The target is a DUF5076 domain-containing protein from Geodermatophilaceae.

Target sequence: MASGEYKIKLSRDVGLVLFEWLVQHHEEDWAGVPFTHPGELGALALLTGALEKTMVESFDPRYNELLSAARDRLAPEIEPGQE

Starting antibody Fv, with the heavy chain (HC) and light chain (LC) each numbered sequentially: VH: QVQLPESGPRLVKPSETLSLTCSVSGESINTRRDSWTWIRQHPGKGLEWIGNIDYKGKTYYSPSLKTRLTISIDTSKNQFYLRLNSATAADTAVYYCARAFEATLLLGRHVITIDVWGQGTTVTVSS VL: DIVMTQSPLSLPVTPGEPASISCRSSQSLLLYDEIHVLDWYLQKPGQSPQLLIYLYLLPFSGVPDRFSGSGSGTYFTLKISRVEAEDVGVYYCMQSFQTSPTFGQGTKVEIK

The predicted pose of the binder on its target:
């Protein structure tokens, strides 16, 4: 058992949505994200890699379908008429 | 339903450029995680990957073809293209365009799974 | 490049009986100690190829449950538990572990 680690349980929906957000920002070199310390980028990179290694869905050809459904399940309902 | 008809000249003379078009219908060609792929099959032979262009616009070419090969995309027409310069009889094949899912990995790995195939078009390179 | 070698190259079958096709890679396709980057395709006579199995063991949408994949490292197997007449064609394995995907030479499955 590794010393000095946290173990966190995420639903598949949370994992999918978070992974996609992280990957998109990595692809953009985190443009426009206001880091307060470069250690934050380091932590996000390690988190993205951990999700990638765990999530078989990241290799699934239906990824976009699965992601869309996960986003819909996690999103708060948008009230009609608010713009 | 995604459909991928191939089009272009079916007879190409040696030393000329082999040019094919894949018209994508049923989705936008710039959909994230999709990669647009060319594969060929020589007469009586197996499948050979030619190259692809991913959703970020990056191209990947077969090492044996890359000096003659260009793959490009036109998002306004929802099309992607194959150009293979200096054609020889060895380029005679059935050419498929295809959609692949691209797994986006840290460290820039390019893992693909080809999930939709065009019907294929035969190109003959002959005098 | 990773060389993919299929066996057998020709496989005559009797409907209702099992069939097995193997694929061997010149180097390991293992990613993250768990996932093997190996796909299986079927090209039925006169048709384009279609995806059957991805990541060595996962069936693609709409693929009958008589198809299954297995393997590890450098050796992979596609199994058909009961062959049907519609299963004839050429089966290909493909690796995309590296940036240059390569296919096996194909296994032609025919009715005996």
């Amino acid at each position: 058992m590794a010393s000095g680690e946290y173990k966190i349980k995420l639903s598949r929906d949370v994992g999918l949505v978070l992974f996609e957000w992280l990957v998109q920002h990595h692809e953009e070199d985190w443009a426009g994200v206001p880091f307060t310390h470069p250690g934050e980028l380091g932590a996000l990179a390690l988190l993205t890699g951990a999700l990638e290694k765990t999530m078989v869905e990241s290799f699934d050809p239906r990824y976009n379908e699965l992601l869309s459904a996960a986003r819909d399940r996690l999103a708060p309902e948008i009230e009609p008429g608010q713009e | 339903q995604v459909q991928l008809p191939e089009s272009g000249p079916r007879l190409v003379k040696p030393s000329e450029t082999l040019s094919l078009t894949c018209s994508v219908s049923g989705e936008s060609i710039n959909t994230r995680r999709d990669s647009w792929t060319w594969i060929r099959q020589h007469p009586g032979k197996g499948l050979e990957w030619i190259g692809n262009i991913d959703y970020k616009g990056k191209t990947y070419y077969s090492p044996s073809l890359k000096t003659r090969l260009t793959i490009s995309i036109d998002t306004s027409k929802n099309q992607f293209y194959l150009r293979l310069n200096s054609a020889t009889a060895a380029d005679t094949a059935v050419y498929y365009c295809a959609r692949a899912f691209e797994a986006t990995l840290l460290l820039g790995r390019h893992v693909i799974t080809i999930d939709v195939w065009g019907q294929g078009t035969t190109v003959t390179v002959s005098s | 490049d990773i060389v993919m070698t299929q066996s057998p190259l020709s496989l005559p079958v009797t409907p209702g009986e099992p069939a097995s096709i193997s694929c061997r890679s010149s180097q390991s396709l293992l990613l993250y100690d768990e996932i093997h980057v190996l796909d299986w395709y079927l090209q039925k006579p006169g048709q384009s190829p279609q995806l059957l199995i991805y990541l060595y063991l996962l069936p693609f949408s709409g693929v009958p449950d008589r198809f299954s994949g297995s393997g590890s490292g450098t050796y992979f197997t596609l199994k058909i538990s009961r062959v049907e007449a519609e299963d004839v064609g050429v089966y290909y394995c493909m690796q995309s572990f590296q940036t240059s995907p390569t296919f096996g030479q194909g296994t032609k499955v025919e009715i005996k």

All structures and binding effects here are computed predictions that only experiments could confirm.

## Mutant 1

What happens if HC Arg32 changes to Gln and HC Phe101 to Met?

Result: Predicted affinity falls sharply, so the starting design remains the parent sequence. The pair removes HC Arg32's salt bridges to target Glu20 and Glu27, along with an aromatic ring that rests against target Ser58 through Pro61 and Tyr63. The mutant cannot be placed reliably on the target, and neither change can be blamed alone.

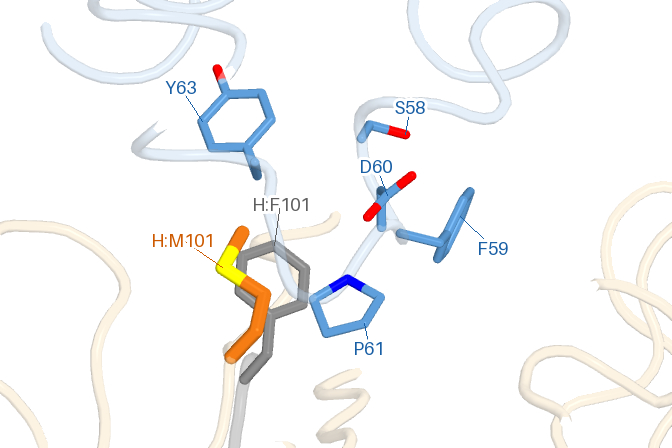
HC Phe101 to Met beside target Ser58 through Pro61 and Tyr63, with the old side chain gray, the new one orange and target residues blue. Here and below, any dashes link polar atoms that lie close in one sampled model; only those that persist from model to model count as bonds in the text.

## Mutant 2

What does HC Phe101 to His do?

Result: Predicted affinity rises, and this becomes the parent sequence. His keeps a flat ring against target Phe59, Asp60, Pro61 and Tyr63, while its nitrogens hydrogen bond to the backbone of target Ser58 and Asp60. Those bonds, impossible for a Phe ring, probably outweigh losses elsewhere, including HC Arg33's hydrogen bond to target Tyr63.

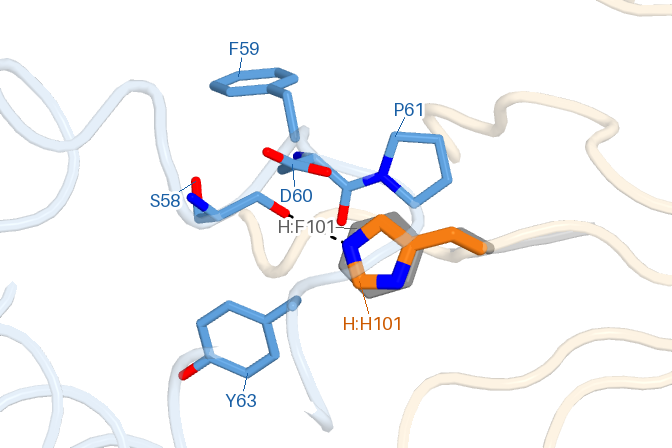
HC Phe101 to His, with target Ser58 through Pro61 and Tyr63.

## Mutant 3

How does HC His101 to Met fare alongside LC Tyr54 to Val?

Result: There is a large fall in predicted affinity, and both changes are dropped. Met cannot reproduce the His hydrogen bonds. LC Tyr54, a framework residue, lies against target Phe59 through Pro61 and hydrogen bonds to Asp60, a bond Val's side chain cannot make. Either loss could matter, but there is no trustworthy model of this complex to inspect.

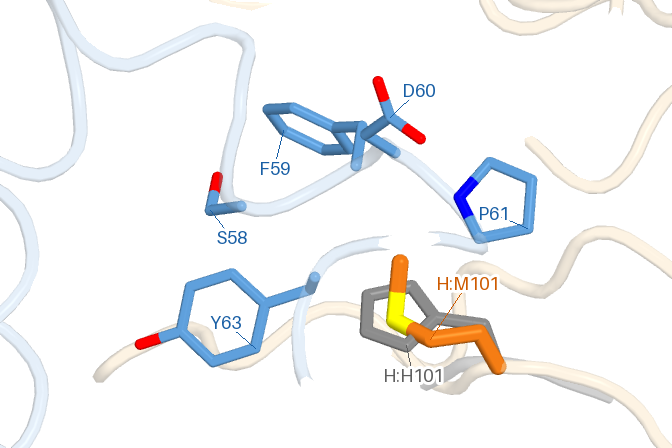
HC His101 to Met, with target Ser58 through Pro61 and Tyr63.

## Mutant 4

Does LC Phe60 to Tyr, in CDR-L2, make a difference?

Result: Predicted affinity holds about level, and the parent sequence stays. Either ring sits against target Pro61, and the added hydroxyl finds no steady partner on the target.

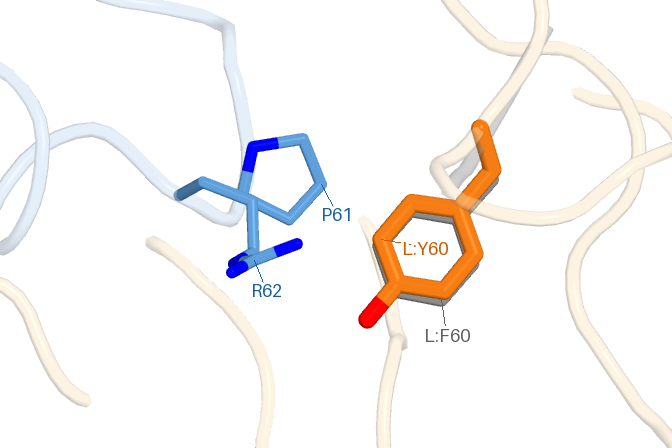
LC Phe60 to Tyr near target Pro61 and Arg62.

## Mutant 5

What about LC Leu31 to Ile, in CDR-L1?

Result: Predicted affinity hardly moves, so Leu stays. Leu touches target Phe59, whereas Ile, which branches closer to the backbone, makes no lasting contact. Other binder residues also surround that ring, which may explain why the loss is tolerated.

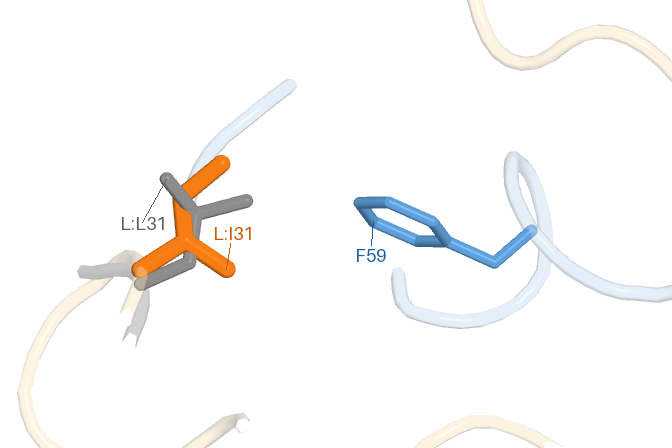
LC Leu31 to Ile near target Phe59.

## Mutant 6

What follows from HC Arg32 to His together with LC Leu55 to Val?

Result: Predicted affinity is about the same, and neither change is kept. In CDR-H1, His trades the salt bridges to target Glu20 and Glu27 for a hydrogen bond to Glu20, while its backbone still bonds to target Asn64. Val, like Leu, reaches target Phe59. New hydrogen bonds from HC Thr104 to target Ser58 and Tyr63 may offset the lost charge pairing.

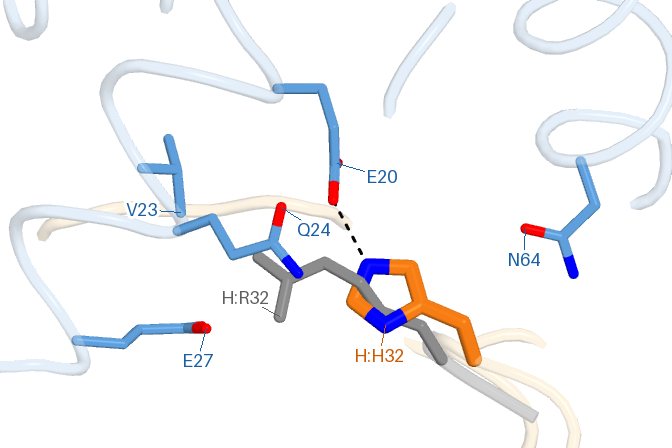
HC Arg32 to His, with target Glu20, Val23, Gln24, Glu27 and Asn64.

## Mutant 7

How do HC Leu106 to Tyr and LC Ser61 to Arg work together?

Result: The pair leaves predicted affinity essentially unchanged and is set aside. In CDR-H3, Tyr keeps Leu's contacts with target His26, Thr48 and Glu52, reaches Ala45 and Gly49, and hydrogen bonds to the Ala45 backbone. Where LC Ser61 only grazes target Arg62, Arg presses against it and forms a salt bridge with target Glu65. Repulsion between the arginines may cancel the gains.

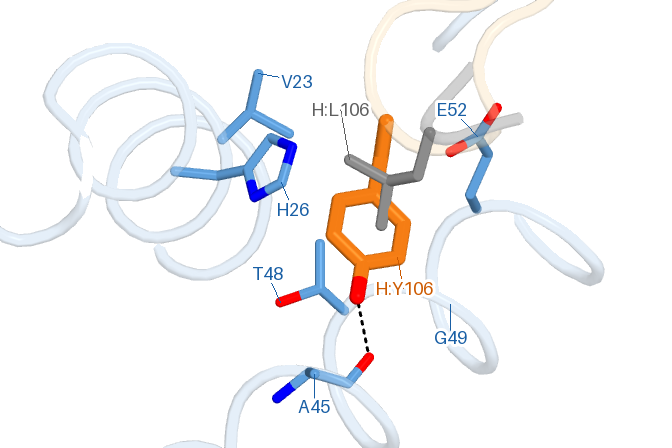
HC Leu106 to Tyr, with target His26, Ala45, Thr48, Gly49 and Glu52.

## Mutant 8

What is the effect of HC Thr104 to His plus LC Leu31 to Met?

Result: No clear shift in predicted affinity appears, and the parent sequence stands. His retains Thr's contact with target Val23 and adds a hydrogen bond to target Glu27, while Met loses Leu's hold on target Phe59. The effects could be small or could offset each other.

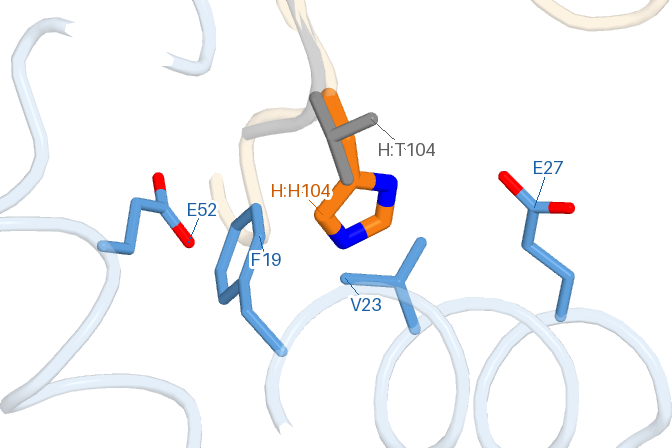
HC Thr104 to His, with target Phe19, Val23, Glu27 and Glu52.

## Mutant 9

Does LC Ser61 to Thr matter?

Result: Predicted affinity stays roughly where it is, so Ser is retained. Thr turns a glancing contact with target Arg62 into a hydrogen bond, and HC Leu105 settles against target Phe59. A new hydrogen bond often just replaces one with water, which may be the case here.

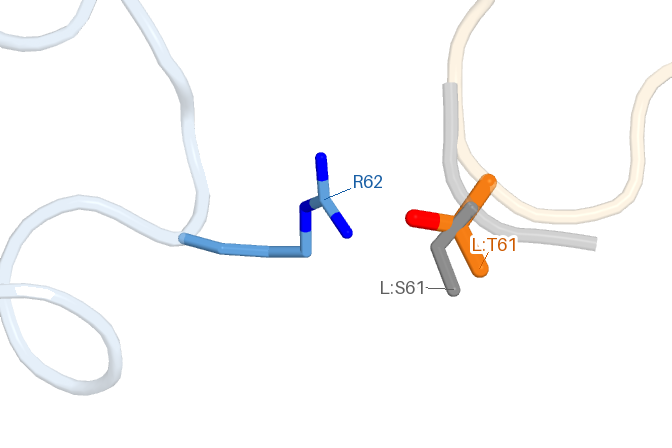
LC Ser61 to Thr near target Arg62.

## Mutant 10

What if HC His101 changes to Gly?

Result: Predicted affinity falls, and His stays. Gly only brushes target Pro61, giving up the ring's packing and its hydrogen bonds to the backbone of target Ser58 and Asp60. It may also loosen CDR-H3. Other binder residues gain contacts with target Val56 and Phe59, but apparently not enough to compensate.

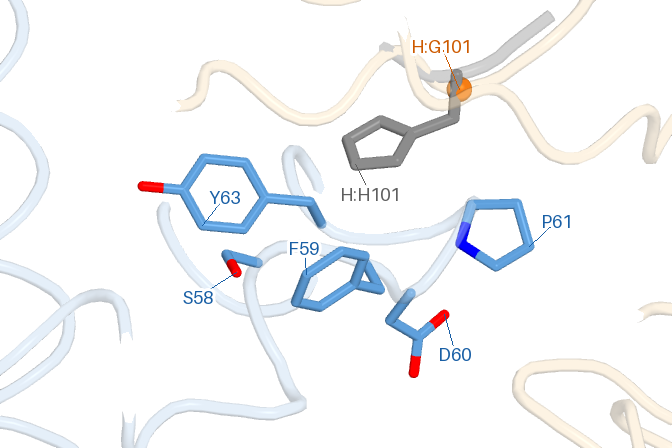
HC His101 to Gly, with target Ser58 through Pro61 and Tyr63.

## Mutant 11

How does the design respond to HC Thr104 to Val?

Result: Predicted affinity rises, and Val joins the parent sequence. Thr rests only against target Val23. Val has nearly the same shape, with a methyl replacing the hydroxyl, and also contacts target Phe19, Ser58 and Tyr63. Its backbone hydrogen bonds to that of target Ser58.

Elsewhere, HC Leu105 meets target Phe59 and LC Leu55 meets target Val56. The largely hydrophobic patch around target Val23 seems to suit a compact nonpolar side chain better than polar Thr, consistent with the lack of gain in the mutant carrying His here.

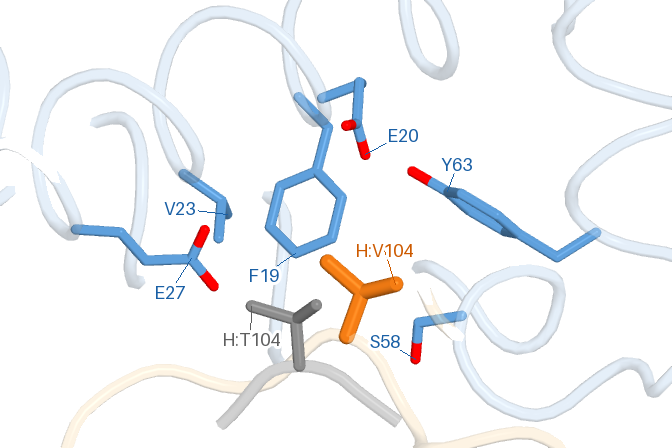
HC Thr104 to Val, with target Phe19, Val23, Ser58 and Tyr63.

## Mutant 12

What does HC Asp34 to Met, in CDR-H1, do?

Result: Predicted affinity is little altered, and the change is not kept. Asp skims target Asn64, and Met skims both Asn64 and Pro61. This position is probably too peripheral for the swap to count.

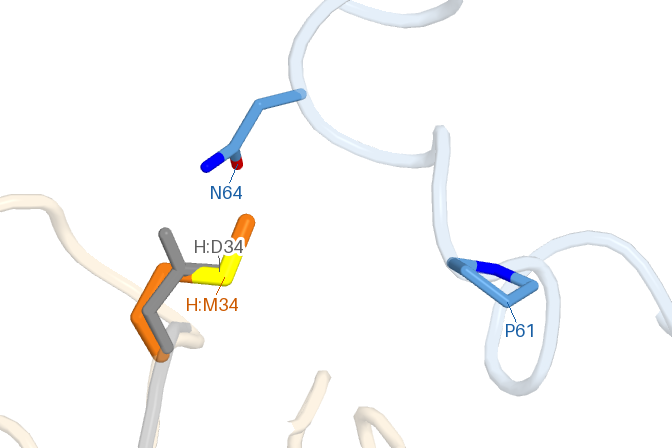
HC Asp34 to Met near target Pro61 and Asn64.

## Mutant 13

What happens with LC Ile35 to Lys and LC Leu57 to Lys?

Result: Together they bring a rise in predicted affinity, and both enter the parent sequence. In CDR-L1, Lys35 keeps Ile's contact with target Phe59, adds target Val56 and hydrogen bonds to the backbone of target Lys53. Lysine's long carbon stem can pack while its tip donates a hydrogen bond. Meanwhile, HC Arg32 loses its salt bridge to target Glu20, and HC Tyr55 its hydrogen bond to target Glu27.

LC position 57 has no persistent target contact before or after. The contacts therefore point toward LC Lys35, but either lysine could help by adding positive charge near an acidic target, and neither is tested alone.

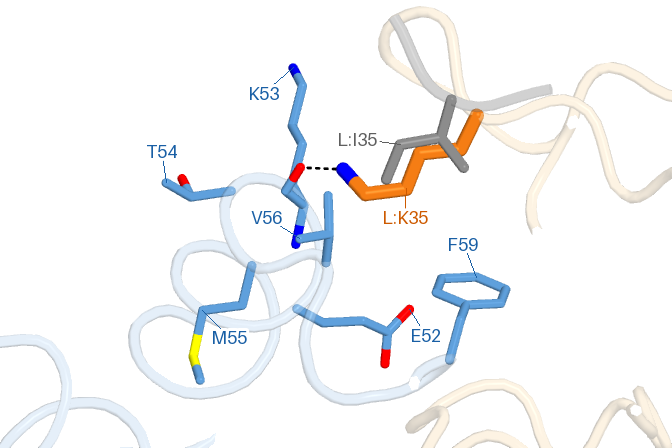
LC Ile35 to Lys, with target Glu52 through Val56 and Phe59.

## Mutant 14

How does LC Leu58 to Phe, in CDR-L2, compare?

Result: Predicted affinity roughly matches that of the parent sequence, which is retained. Both side chains lean on target Val56, and the larger ring picks up no further partner.

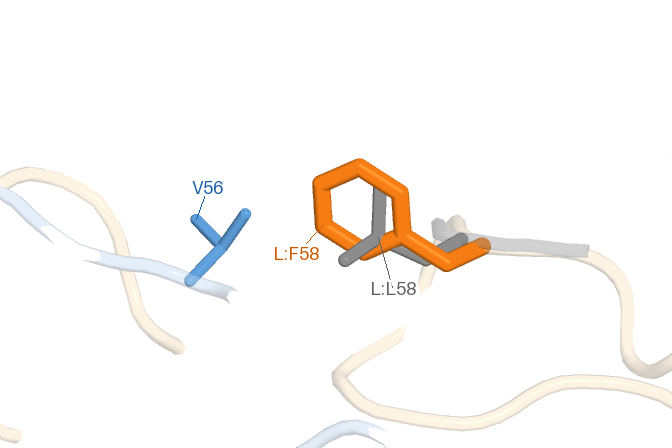
LC Leu58 to Phe near target Val56.

## Mutant 15

What comes of LC Tyr32 to Glu, in CDR-L1?

Result: Predicted affinity remains about flat, and Tyr stays. Glu still touches target Lys53 but gives up Tyr's packing and hydrogen bond with target Glu52. Adjustments elsewhere may balance this: LC Lys35 leaves target Val56 and bonds to the backbone of target Glu52 and Met55, while HC Arg32 recovers its salt bridge to target Glu20.

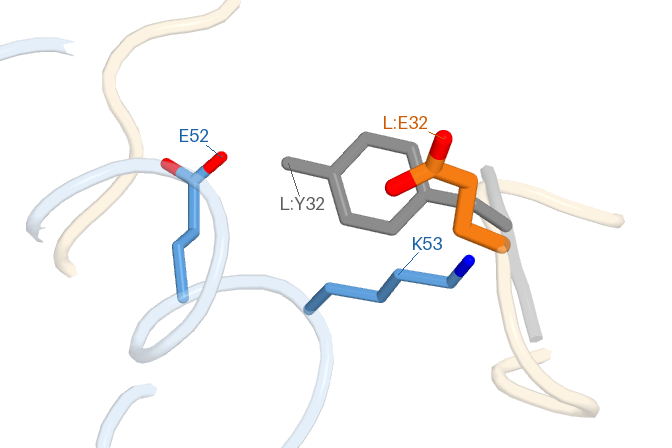
LC Tyr32 to Glu near target Glu52 and Lys53.

## The final design

The best design is mutant 13, which carries HC Phe101 to His, HC Thr104 to Val, LC Ile35 to Lys and LC Leu57 to Lys. Its predicted affinity is far above that of the starting antibody, though confidence in the modelled interface is moderate.

Final sequence: VH: QVQLPESGPRLVKPSETLSLTCSVSGESINTRRDSWTWIRQHPGKGLEWIGNIDYKGKTYYSPSLKTRLTISIDTSKNQFYLRLNSATAADTAVYYCARAHEAVLLLGRHVITIDVWGQGTTVTVSS VL: DIVMTQSPLSLPVTPGEPASISCRSSQSLLLYDEKHVLDWYLQKPGQSPQLLIYLYKLPFSGVPDRFSGSGSGTYFTLKISRVEAEDVGVYYCMQSFQTSPTFGQGTKVEIK

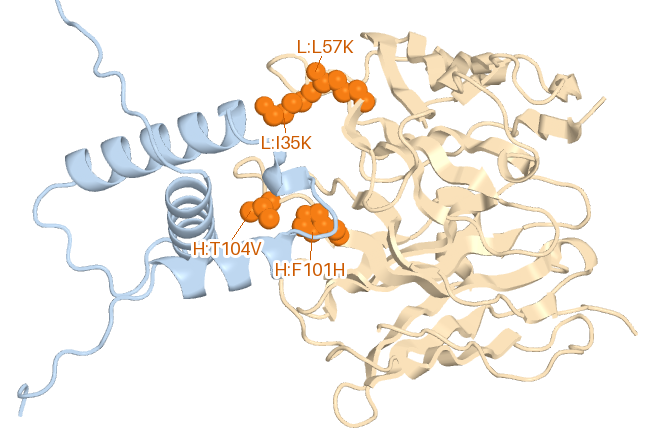
The final complex, with the target pale blue, the binder pale orange and side chains that differ from the start as orange spheres.

## What this target wants

The predictions favor a binder that wraps the target stretch from Val56 to Tyr63, covering Phe59 and Pro61 while satisfying nearby backbone groups. The clearest preferences lie in CDR-H3. HC position 101 does best with His, a ring that both packs and hydrogen bonds, and HC position 104 with compact, nonpolar Val against target Phe19, Val23 and Tyr63. Lysines at LC positions 35 and 57 are favored as a pair, with only Lys35 steadily touching the target.

Around this core, the best model keeps HC Arg32 and Arg33 facing the acidic patch of target Glu20 and Glu27, and LC Tyr54 bonded to target Asp60. Arg at HC position 32 appears replaceable, since a mutant carrying His there holds its predicted affinity.

The predictions argue against Gly at HC position 101, and strongly against Met there combined with either HC Gln32 or LC Val54. They also show little reward for extra bulk or an added hydrogen bond at seemingly peripheral sites, such as HC position 34 and LC positions 58, 60 and 61.